# Designing a minibinder against a bacterial YchJ-like protein

The chemical problem at this site is how to cover exposed hydrophobic side chains while accommodating the charges and backbone groups around them, which give up water when buried. The target is a bacterial YchJ-like middle NTF2-like domain-containing protein, and the binder is a helical miniprotein of 68 residues.

Target sequence: MLKPCPCGTGINFETCCQPHLLGLEKPDSAEKLLRSRYTAFVAGEIDYICNTHHPETRKDLDRNSLKEWSKNSEWKGLEIIQSVAGKSEHENVIEFIAKYQQEGQLHKHHETSLFKRQEDQWYFFDVQKNLPIKNEDQIGRNDPCRCGSGKKFKKCCFKK

Starting binder: QTEIEKLLKRFRRINQWYLKIVIKDKLSEEEKEKYREIALKSFKKYFKSEEGKEVYKKFEEEMDELLQ

Here is the predicted structure of the unmutated complex.
Amino acid sequence: MLKPCPCGTGINFETCCQPHLLGLEKPDSAEKLLRSRYTAFVAGEIDYICNTHHPETRKDLDRNSLKEWSKNSEWKGLEIIQSVAGKSEHENVIEFIAKYQQEGQLHKHHETSLFKRQEDQWYFFDVQKNLPIKNEDQIGRNDPCRCGSGKKFKKCCFKK
Amino acid sequence: QTEIEKLLKRFRRINQWYLKIVIKDKLSEEEKEKYREIALKSFKKYFKSEEGKEVYKKFEEEMDELLQ
Repeated sequence: MLKPCPCGTGINFETCCQPHLLGLEKPDSAEKLLRSRYTAFVAGEIDYICNTHHPETRKDLDRNSLKEWSKNSEWKGLEIIQSVAGKSEHENVIEFIAKYQQEGQLHKHHETSLFKRQEDQWYFFDVQKNLPIKNEDQIGRNDPCRCGSGKKFKKCCFKK
Repeated sequence: QTEIEKLLKRFRRINQWYLKIVIKDKLSEEEKEKYREIALKSFKKYFKSEEGKEVYKKFEEEMDELLQ
């Protein structure tokens, strides 16, 4: 009866992401924060997404766009490609793919993003321009996006 | 007061989503009791103080309403 958490850990929802979404427990790593934010998209918990965005970059959030993306998507999974320390132990860079389906078409949102810990709390900071580990697999802004949308990278996954 | 009410609203919303979308409803009475026990057991560890026990009772009542 119990279902694994949508974030893909194989752990049941109530002991994986639910305490984070409820605000009972703060994620203690950038990866746990990412997984909780993905699950928030699945559950439509937009306030959680906004409140876990770093204060320095939160002002640029488009809440309505987040809500529409969450609402209009059938979420199909999260794959964490790589997680590495940033400039310090208070920063982490994570490359991941979030899969979702819209109008019968599968999309793979491929992102590399910076997470920062401030006052013992992890936040999503911003999309990282550089891919620190996959430089050999670089994709140009005008190249076809690898998500399968058929759009150029700059008009799809890059602008996130 | 307000913080507890906000937490109760999140609790109701998240469990409604989980029951409706993830589990997909049509639970037997036995399955409802099993879900209640598991979800509240995991939740109970966050409210062990005497004041926390009073808040936990509110979550029990909310869960009972959700599972009607």

All structures and outcomes here come from computation, with no affinity measured. Each step mutates the baseline, meaning the best design so far, and is compared with it.

## Step 1: Arg10 to Glu

Predicted affinity falls sharply with Arg10 to Glu. In the binder's first helix, Arg10 packs on target Leu22 and hydrogen-bonds to its backbone. Glutamate does neither and puts a negative charge near target Glu45, probably adding repulsion to the loss. The baseline stays.

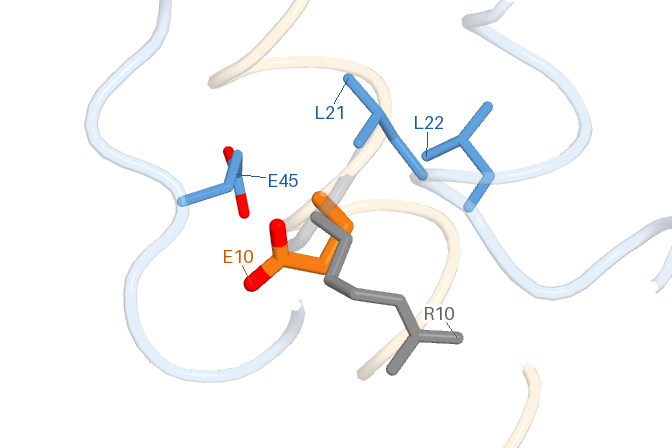
Arg10 to Glu near target Leu21, Leu22 and Glu45, with the old side chain gray, the new one orange and target residues blue. These views use one predicted model apiece and draw its polar contacts as dashes; a bond that most other predictions lack is treated as absent in the text.

## Step 2: Ile4 to Thr

Ile4 to Thr is predicted to be beneficial. Neither side chain makes steady contact with the target from this spot early in helix 1, so the contacts do not explain the gain. Thr4 joins the baseline.

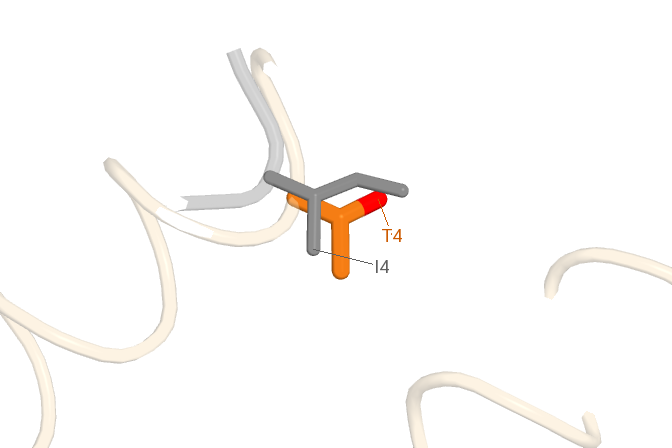
Ile4 to Thr, with no target residue close enough to draw.

## Step 3: Val22 to Tyr

Val22 to Tyr gives a better predicted binder and is carried forward. At the end of helix 1, valine packs only on target Lys3. Tyrosine also reaches target Pro6 and hydrogen-bonds to the backbone of Pro4, while its own backbone bonds to Lys3. Binder Tyr35 gains a hydrogen bond to target Gln18 as well. A broad ring plausibly covers this proline-rich loop better than a short branched side chain.

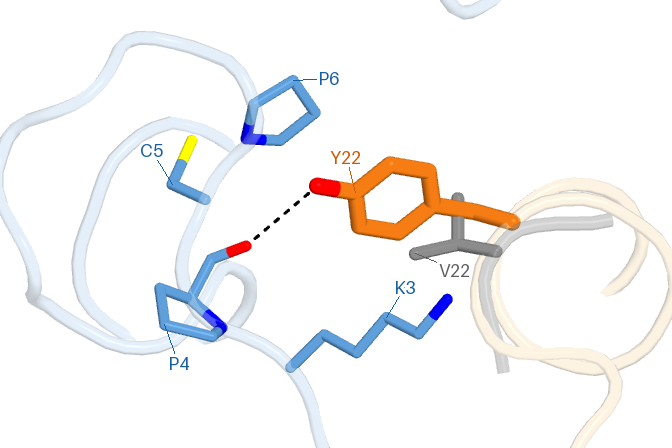
Val22 to Tyr beside target Lys3, Pro4, Cys5 and Pro6.

## Step 4: Phe11 to Lys and Tyr22 to Ile

Together, Phe11 to Lys and Tyr22 to Ile are predicted to be strongly deleterious. The baseline has Phe11 against target Leu22 and Tyr22 against Lys3 and Pro6, whereas the mutant cannot be placed reliably. Losing both rings may be too much, but the blame cannot be divided. Neither mutation is kept.

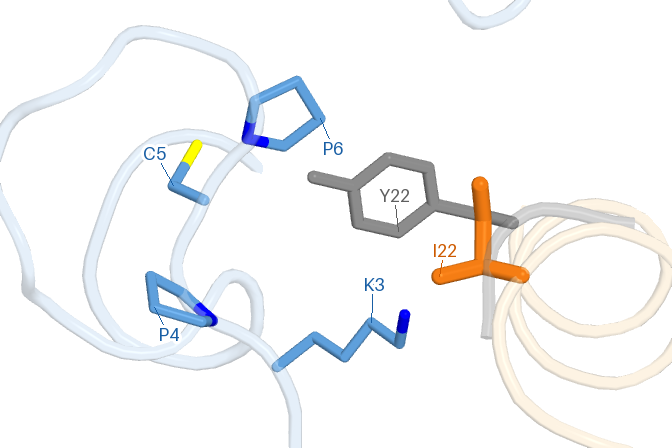
Tyr22 to Ile beside target Lys3, Pro4, Cys5 and Pro6.

## Step 5: Arg10 to Gln and Phe11 to Pro

With Arg10 to Gln and Phe11 to Pro, the design is expected to be a far weaker binder. Both original residues rest on target Leu22, and no trustworthy binding arrangement emerges without them. Proline lacks a backbone NH and may disrupt helix 1, though its effect is not isolated. The pair is dropped.

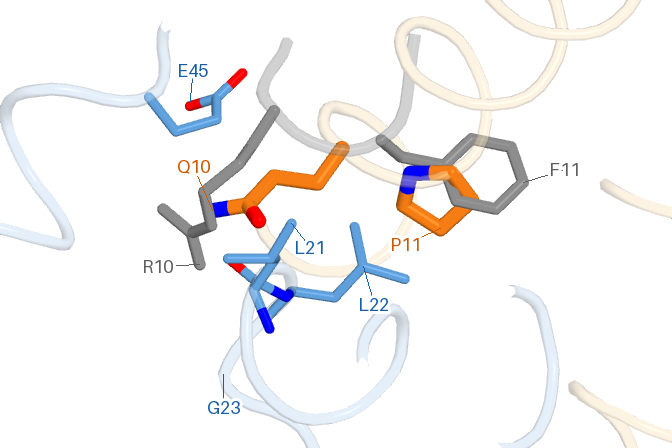
Arg10 to Gln and Phe11 to Pro near target Leu21, Leu22, Gly23 and Glu45.

## Step 6: Ile21 to Lys and Ile38 to Glu

The combination of Ile21 to Lys and Ile38 to Glu outperforms the baseline in silico and replaces it. Binder position 21 has no steady target contact before or after. In helix 2, Ile38 packs on target Glu14, while Glu38 brings a like charge near it, normally a liability.

Elsewhere, binder Ile23, Phe43 and Tyr46 gain packing on target Leu2, Glu14 and Pro19, respectively. A better overall fit may outweigh the repulsion, but neither mutation can be credited alone.

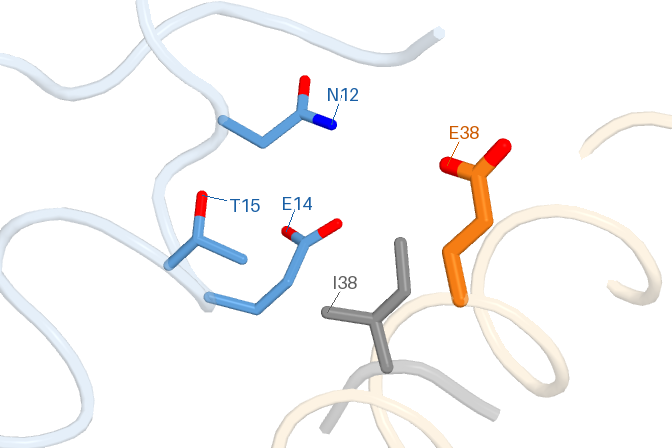
Ile38 to Glu near target Asn12, Glu14 and Thr15.

## Step 7: Phe47 to Tyr

Phe47 to Tyr makes a much poorer predicted binder and is discarded. From the loop after helix 2, Phe47 packs on target Leu24. Tyrosine loses that contact, and binder Ala39 and Phe43 leave target Glu14. The site may have little tolerance for a polar group on the ring.

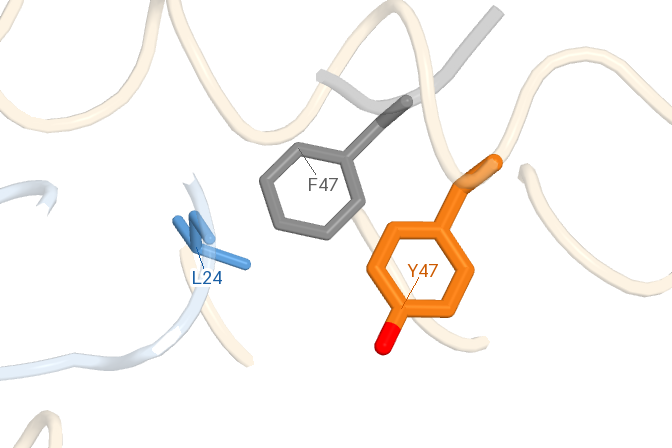
Phe47 to Tyr beside target Leu24.

## Step 8: Ile14 to Tyr

Ile14 to Tyr lowers predicted affinity greatly. Ile14 sits centrally in helix 1, against target Phe13, Gln18, Leu21, Leu22 and Glu45. Tyrosine keeps most of these and hydrogen-bonds to Glu45, but the binder shifts, and its Asn15 and Tyr22 lose their bonds to target Gln18 and Lys3. The ring is probably too bulky here, so Ile14 stays.

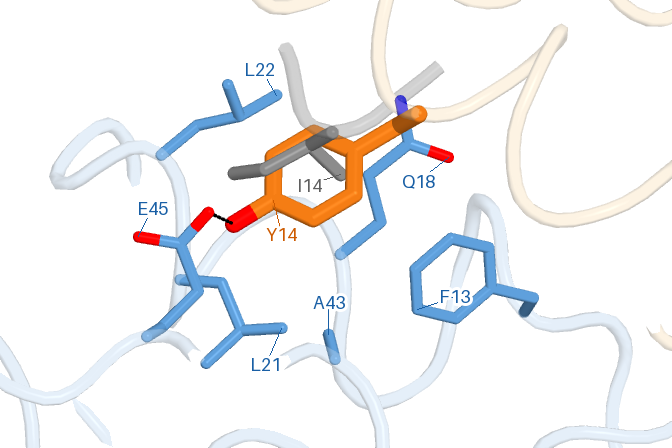
Ile14 to Tyr among target Phe13, Gln18, Leu21, Leu22, Ala43 and Glu45.

## Step 9: Phe11 to Ile

Phe11 to Ile underperforms badly in silico. Isoleucine still touches target Leu22, but binder Leu7 loses that residue and Ile14 loses target Gln18. Hydrophobicity alone seems insufficient, and the flat ring may help seat its neighbours. Phe11 remains.

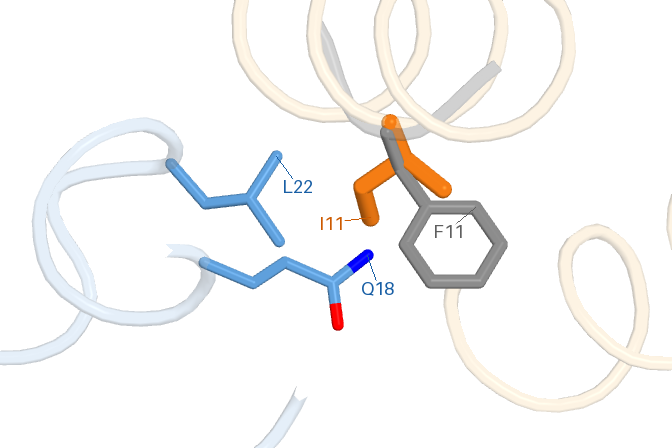
Phe11 to Ile beside target Gln18 and Leu22.

## Step 10: Phe47 to His and Phe59 to Thr

Predicted affinity falls when Phe47 to His accompanies Phe59 to Thr. Phe47 packs on target Leu24 and Phe59, in helix 3, only grazes it; neither replacement makes steady contact. This fits a preference for a nonpolar ring at position 47, although Thr59 may contribute. The baseline is unchanged.

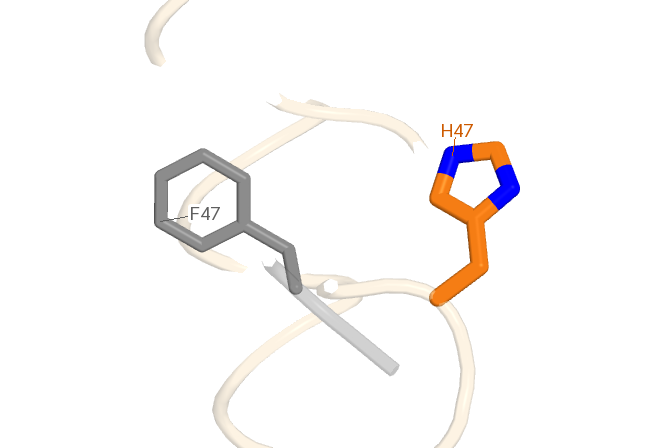
Phe47 to His, with the old binder laid onto the new pose and no target residue near enough to draw.

## Step 11: Phe43 to Ile

Phe43 to Ile is expected to give a weaker binder. From helix 2, phenylalanine spans target Glu14, Gln18 and Leu22, whereas isoleucine touches only Leu24. It probably lacks the reach and flat face to cover the same patch, and is not kept.

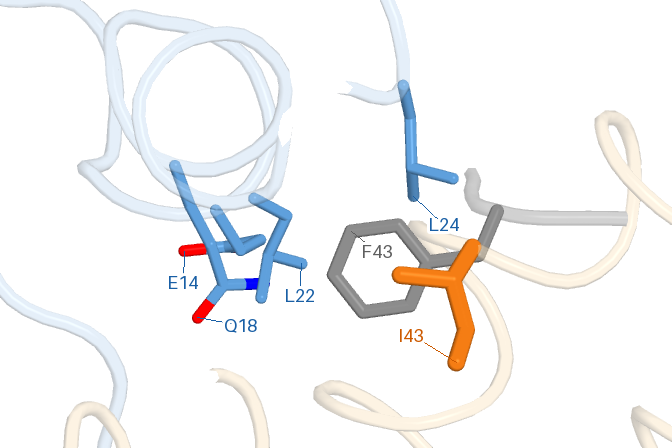
Phe43 to Ile near target Glu14, Gln18, Leu22 and Leu24.

## Step 12: Tyr46 to Val

Tyr46 to Val is predicted to be highly deleterious. At the end of helix 2, tyrosine packs on target Pro19, Leu24 and Glu25 and hydrogen-bonds to Glu25. Valine retains only Leu24. Both the ring's area and its hydroxyl may matter, and Tyr46 stays.

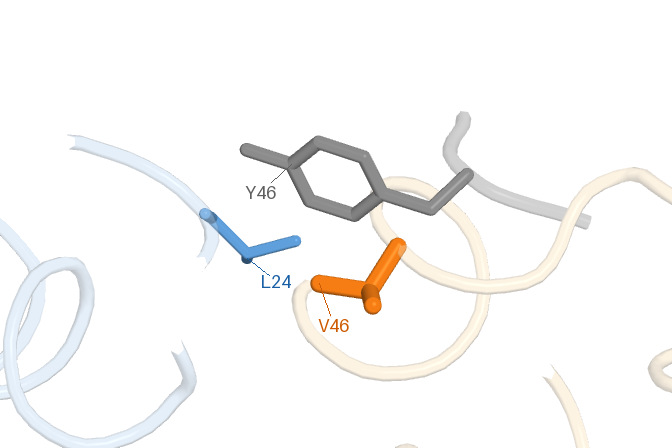
Tyr46 to Val beside target Leu24, with the old binder laid onto the new pose.

## Step 13: Ala39 to His and Phe43 to His

Ala39 to His with Phe43 to His is predicted to be roughly neutral. Both helix 2 positions keep their packing on target Glu14, and both histidines hydrogen-bond to Gln18. However, His43 lacks phenylalanine's contact with target Leu22, and binder Tyr22 leaves target Lys3 and Val42. Gains and losses may cancel. The baseline stands.

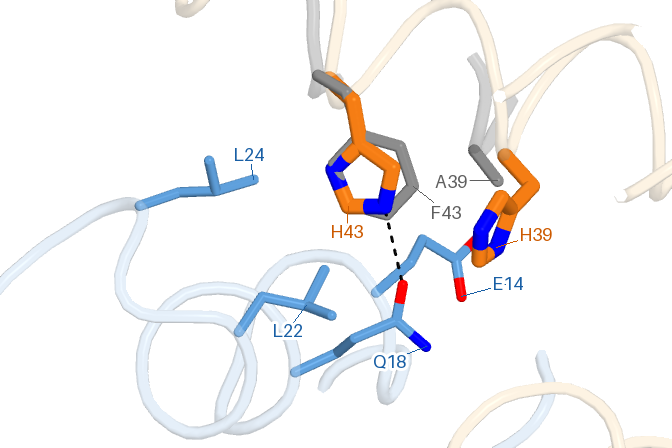
Ala39 to His and Phe43 to His near target Glu14, Gln18, Leu22 and Leu24.

## Step 14: Arg10 to Trp

Arg10 to Trp yields a far poorer predicted binder and is set aside. Tryptophan packs on target Leu21 and Leu22 but loses arginine's hydrogen bond to the Leu22 backbone, and the binder shifts. As with glutamate, the result suggests that a long, flexible, positively charged donor is hard to replace here.

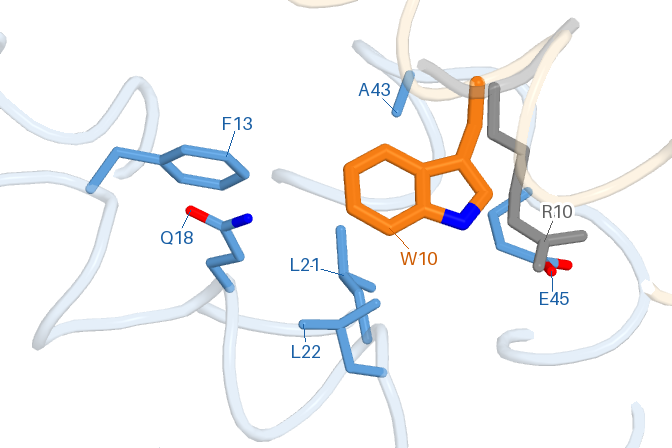
Arg10 to Trp near target Phe13, Gln18, Leu21, Leu22, Ala43 and Glu45, with the old binder laid onto the new pose.

## Step 15: Tyr22 to Phe

Predicted affinity hardly changes with Tyr22 to Phe. Phenylalanine still packs on target Lys3, though the backbone hydrogen bond and the contacts with target Pro6 and Val42 disappear. Binder Leu27 and Glu31 pick up target Met1, perhaps compensating. The hydroxyl seems dispensable, but the baseline keeps Tyr22.

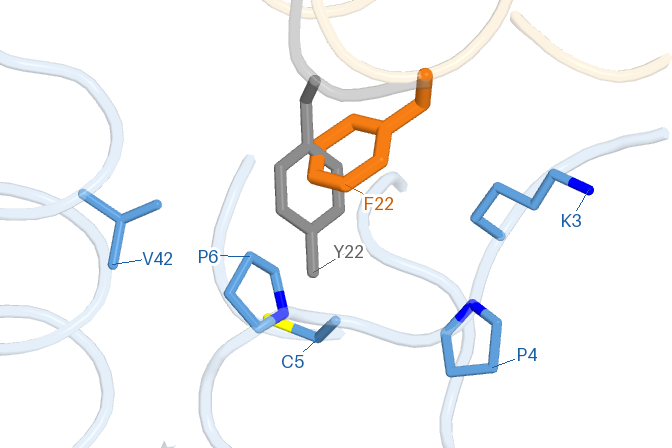
Tyr22 to Phe beside target Lys3, Pro4, Cys5, Pro6 and Val42.

## Step 16: Tyr22 to Ile and Ala39 to Phe

Tyr22 to Ile plus Ala39 to Phe underperforms in silico. Ile22 touches only target Lys3, while Phe39 adds target Gln18 to alanine's Glu14 contact. Binder Asn15 loses its bond to Gln18. Crowding there or the missing ring at position 22 could be responsible, and neither mutation is adopted.

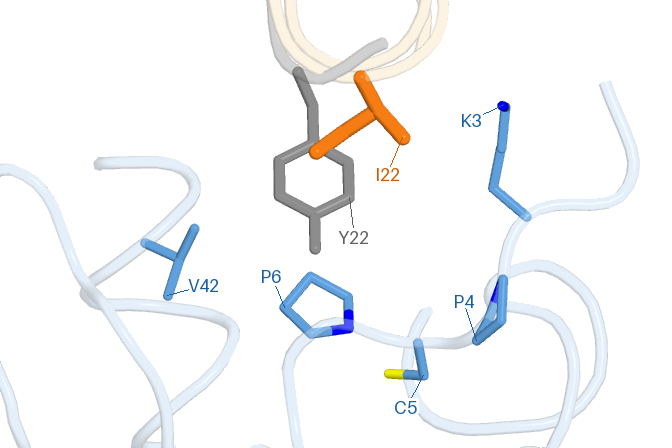
Tyr22 to Ile beside target Lys3, Pro4, Cys5, Pro6 and Val42.

## Step 17: Leu7 to Ala and Arg13 to Gln

Leu7 to Ala with Arg13 to Gln sends predicted affinity steeply down. In helix 1, Leu7 packs on target Leu22 and Leu24, and Arg13 forms a salt bridge with Glu45. Neither replacement holds a steady contact. Either loss could matter, and the baseline keeps both original residues.

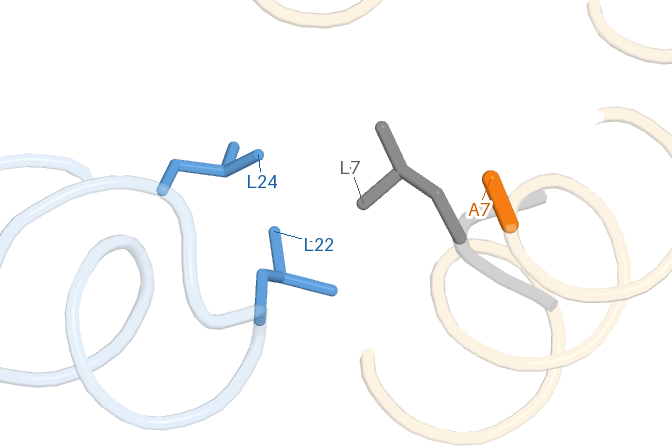
Leu7 to Ala beside target Leu22 and Leu24.

## The resulting design

The best design comes from step 6 and carries Ile4 to Thr, Ile21 to Lys, Val22 to Tyr and Ile38 to Glu. It is a far better predicted binder than the start, with a confidently modelled interface.

Final binder: QTETEKLLKRFRRINQWYLKKYIKDKLSEEEKEKYREEALKSFKKYFKSEEGKEVYKKFEEEMDELLQ

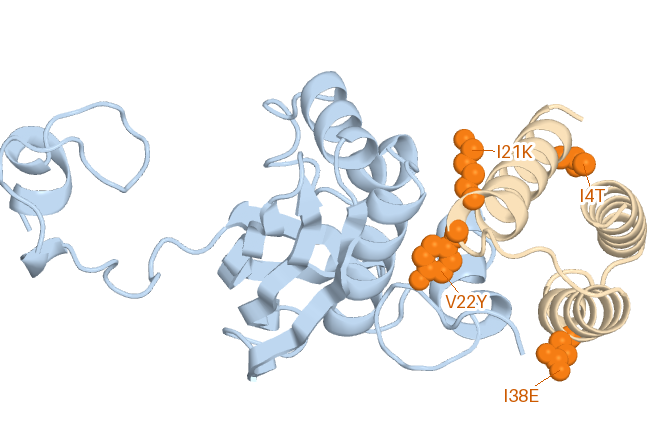
The final complex, with the target pale blue, the binder pale orange and side chains that differ from the start as orange spheres.

## What this target wants

The predictions favor closely fitted hydrophobic cover over target Leu21, Leu22 and Leu24: a compact isoleucine at binder position 14, phenylalanine at 11 and 47, and probably leucine at 7. They favor Arg10 for bonding to the target's Leu22 backbone and Tyr46 for reaching its Pro19 and Glu25. Binder Arg13 pairs with target Glu45, though it is never tested alone. Binder Trp17 and Tyr18 cover target Phe13 but are never varied.

Rings appear to suit binder position 22, where tyrosine or phenylalanine meets target Lys3, and position 43, where histidine is tolerated alongside His39. The benefit accompanying Thr4, Lys21 and Glu38 has no direct contact explanation.

The predictions argue against an acid or bulky ring at binder position 10, tyrosine at 14, polar rings at 47, and branched aliphatic replacements at 11, 43 and 46. They favor preserving the overall fit over adding a hydrogen bond that displaces the binder.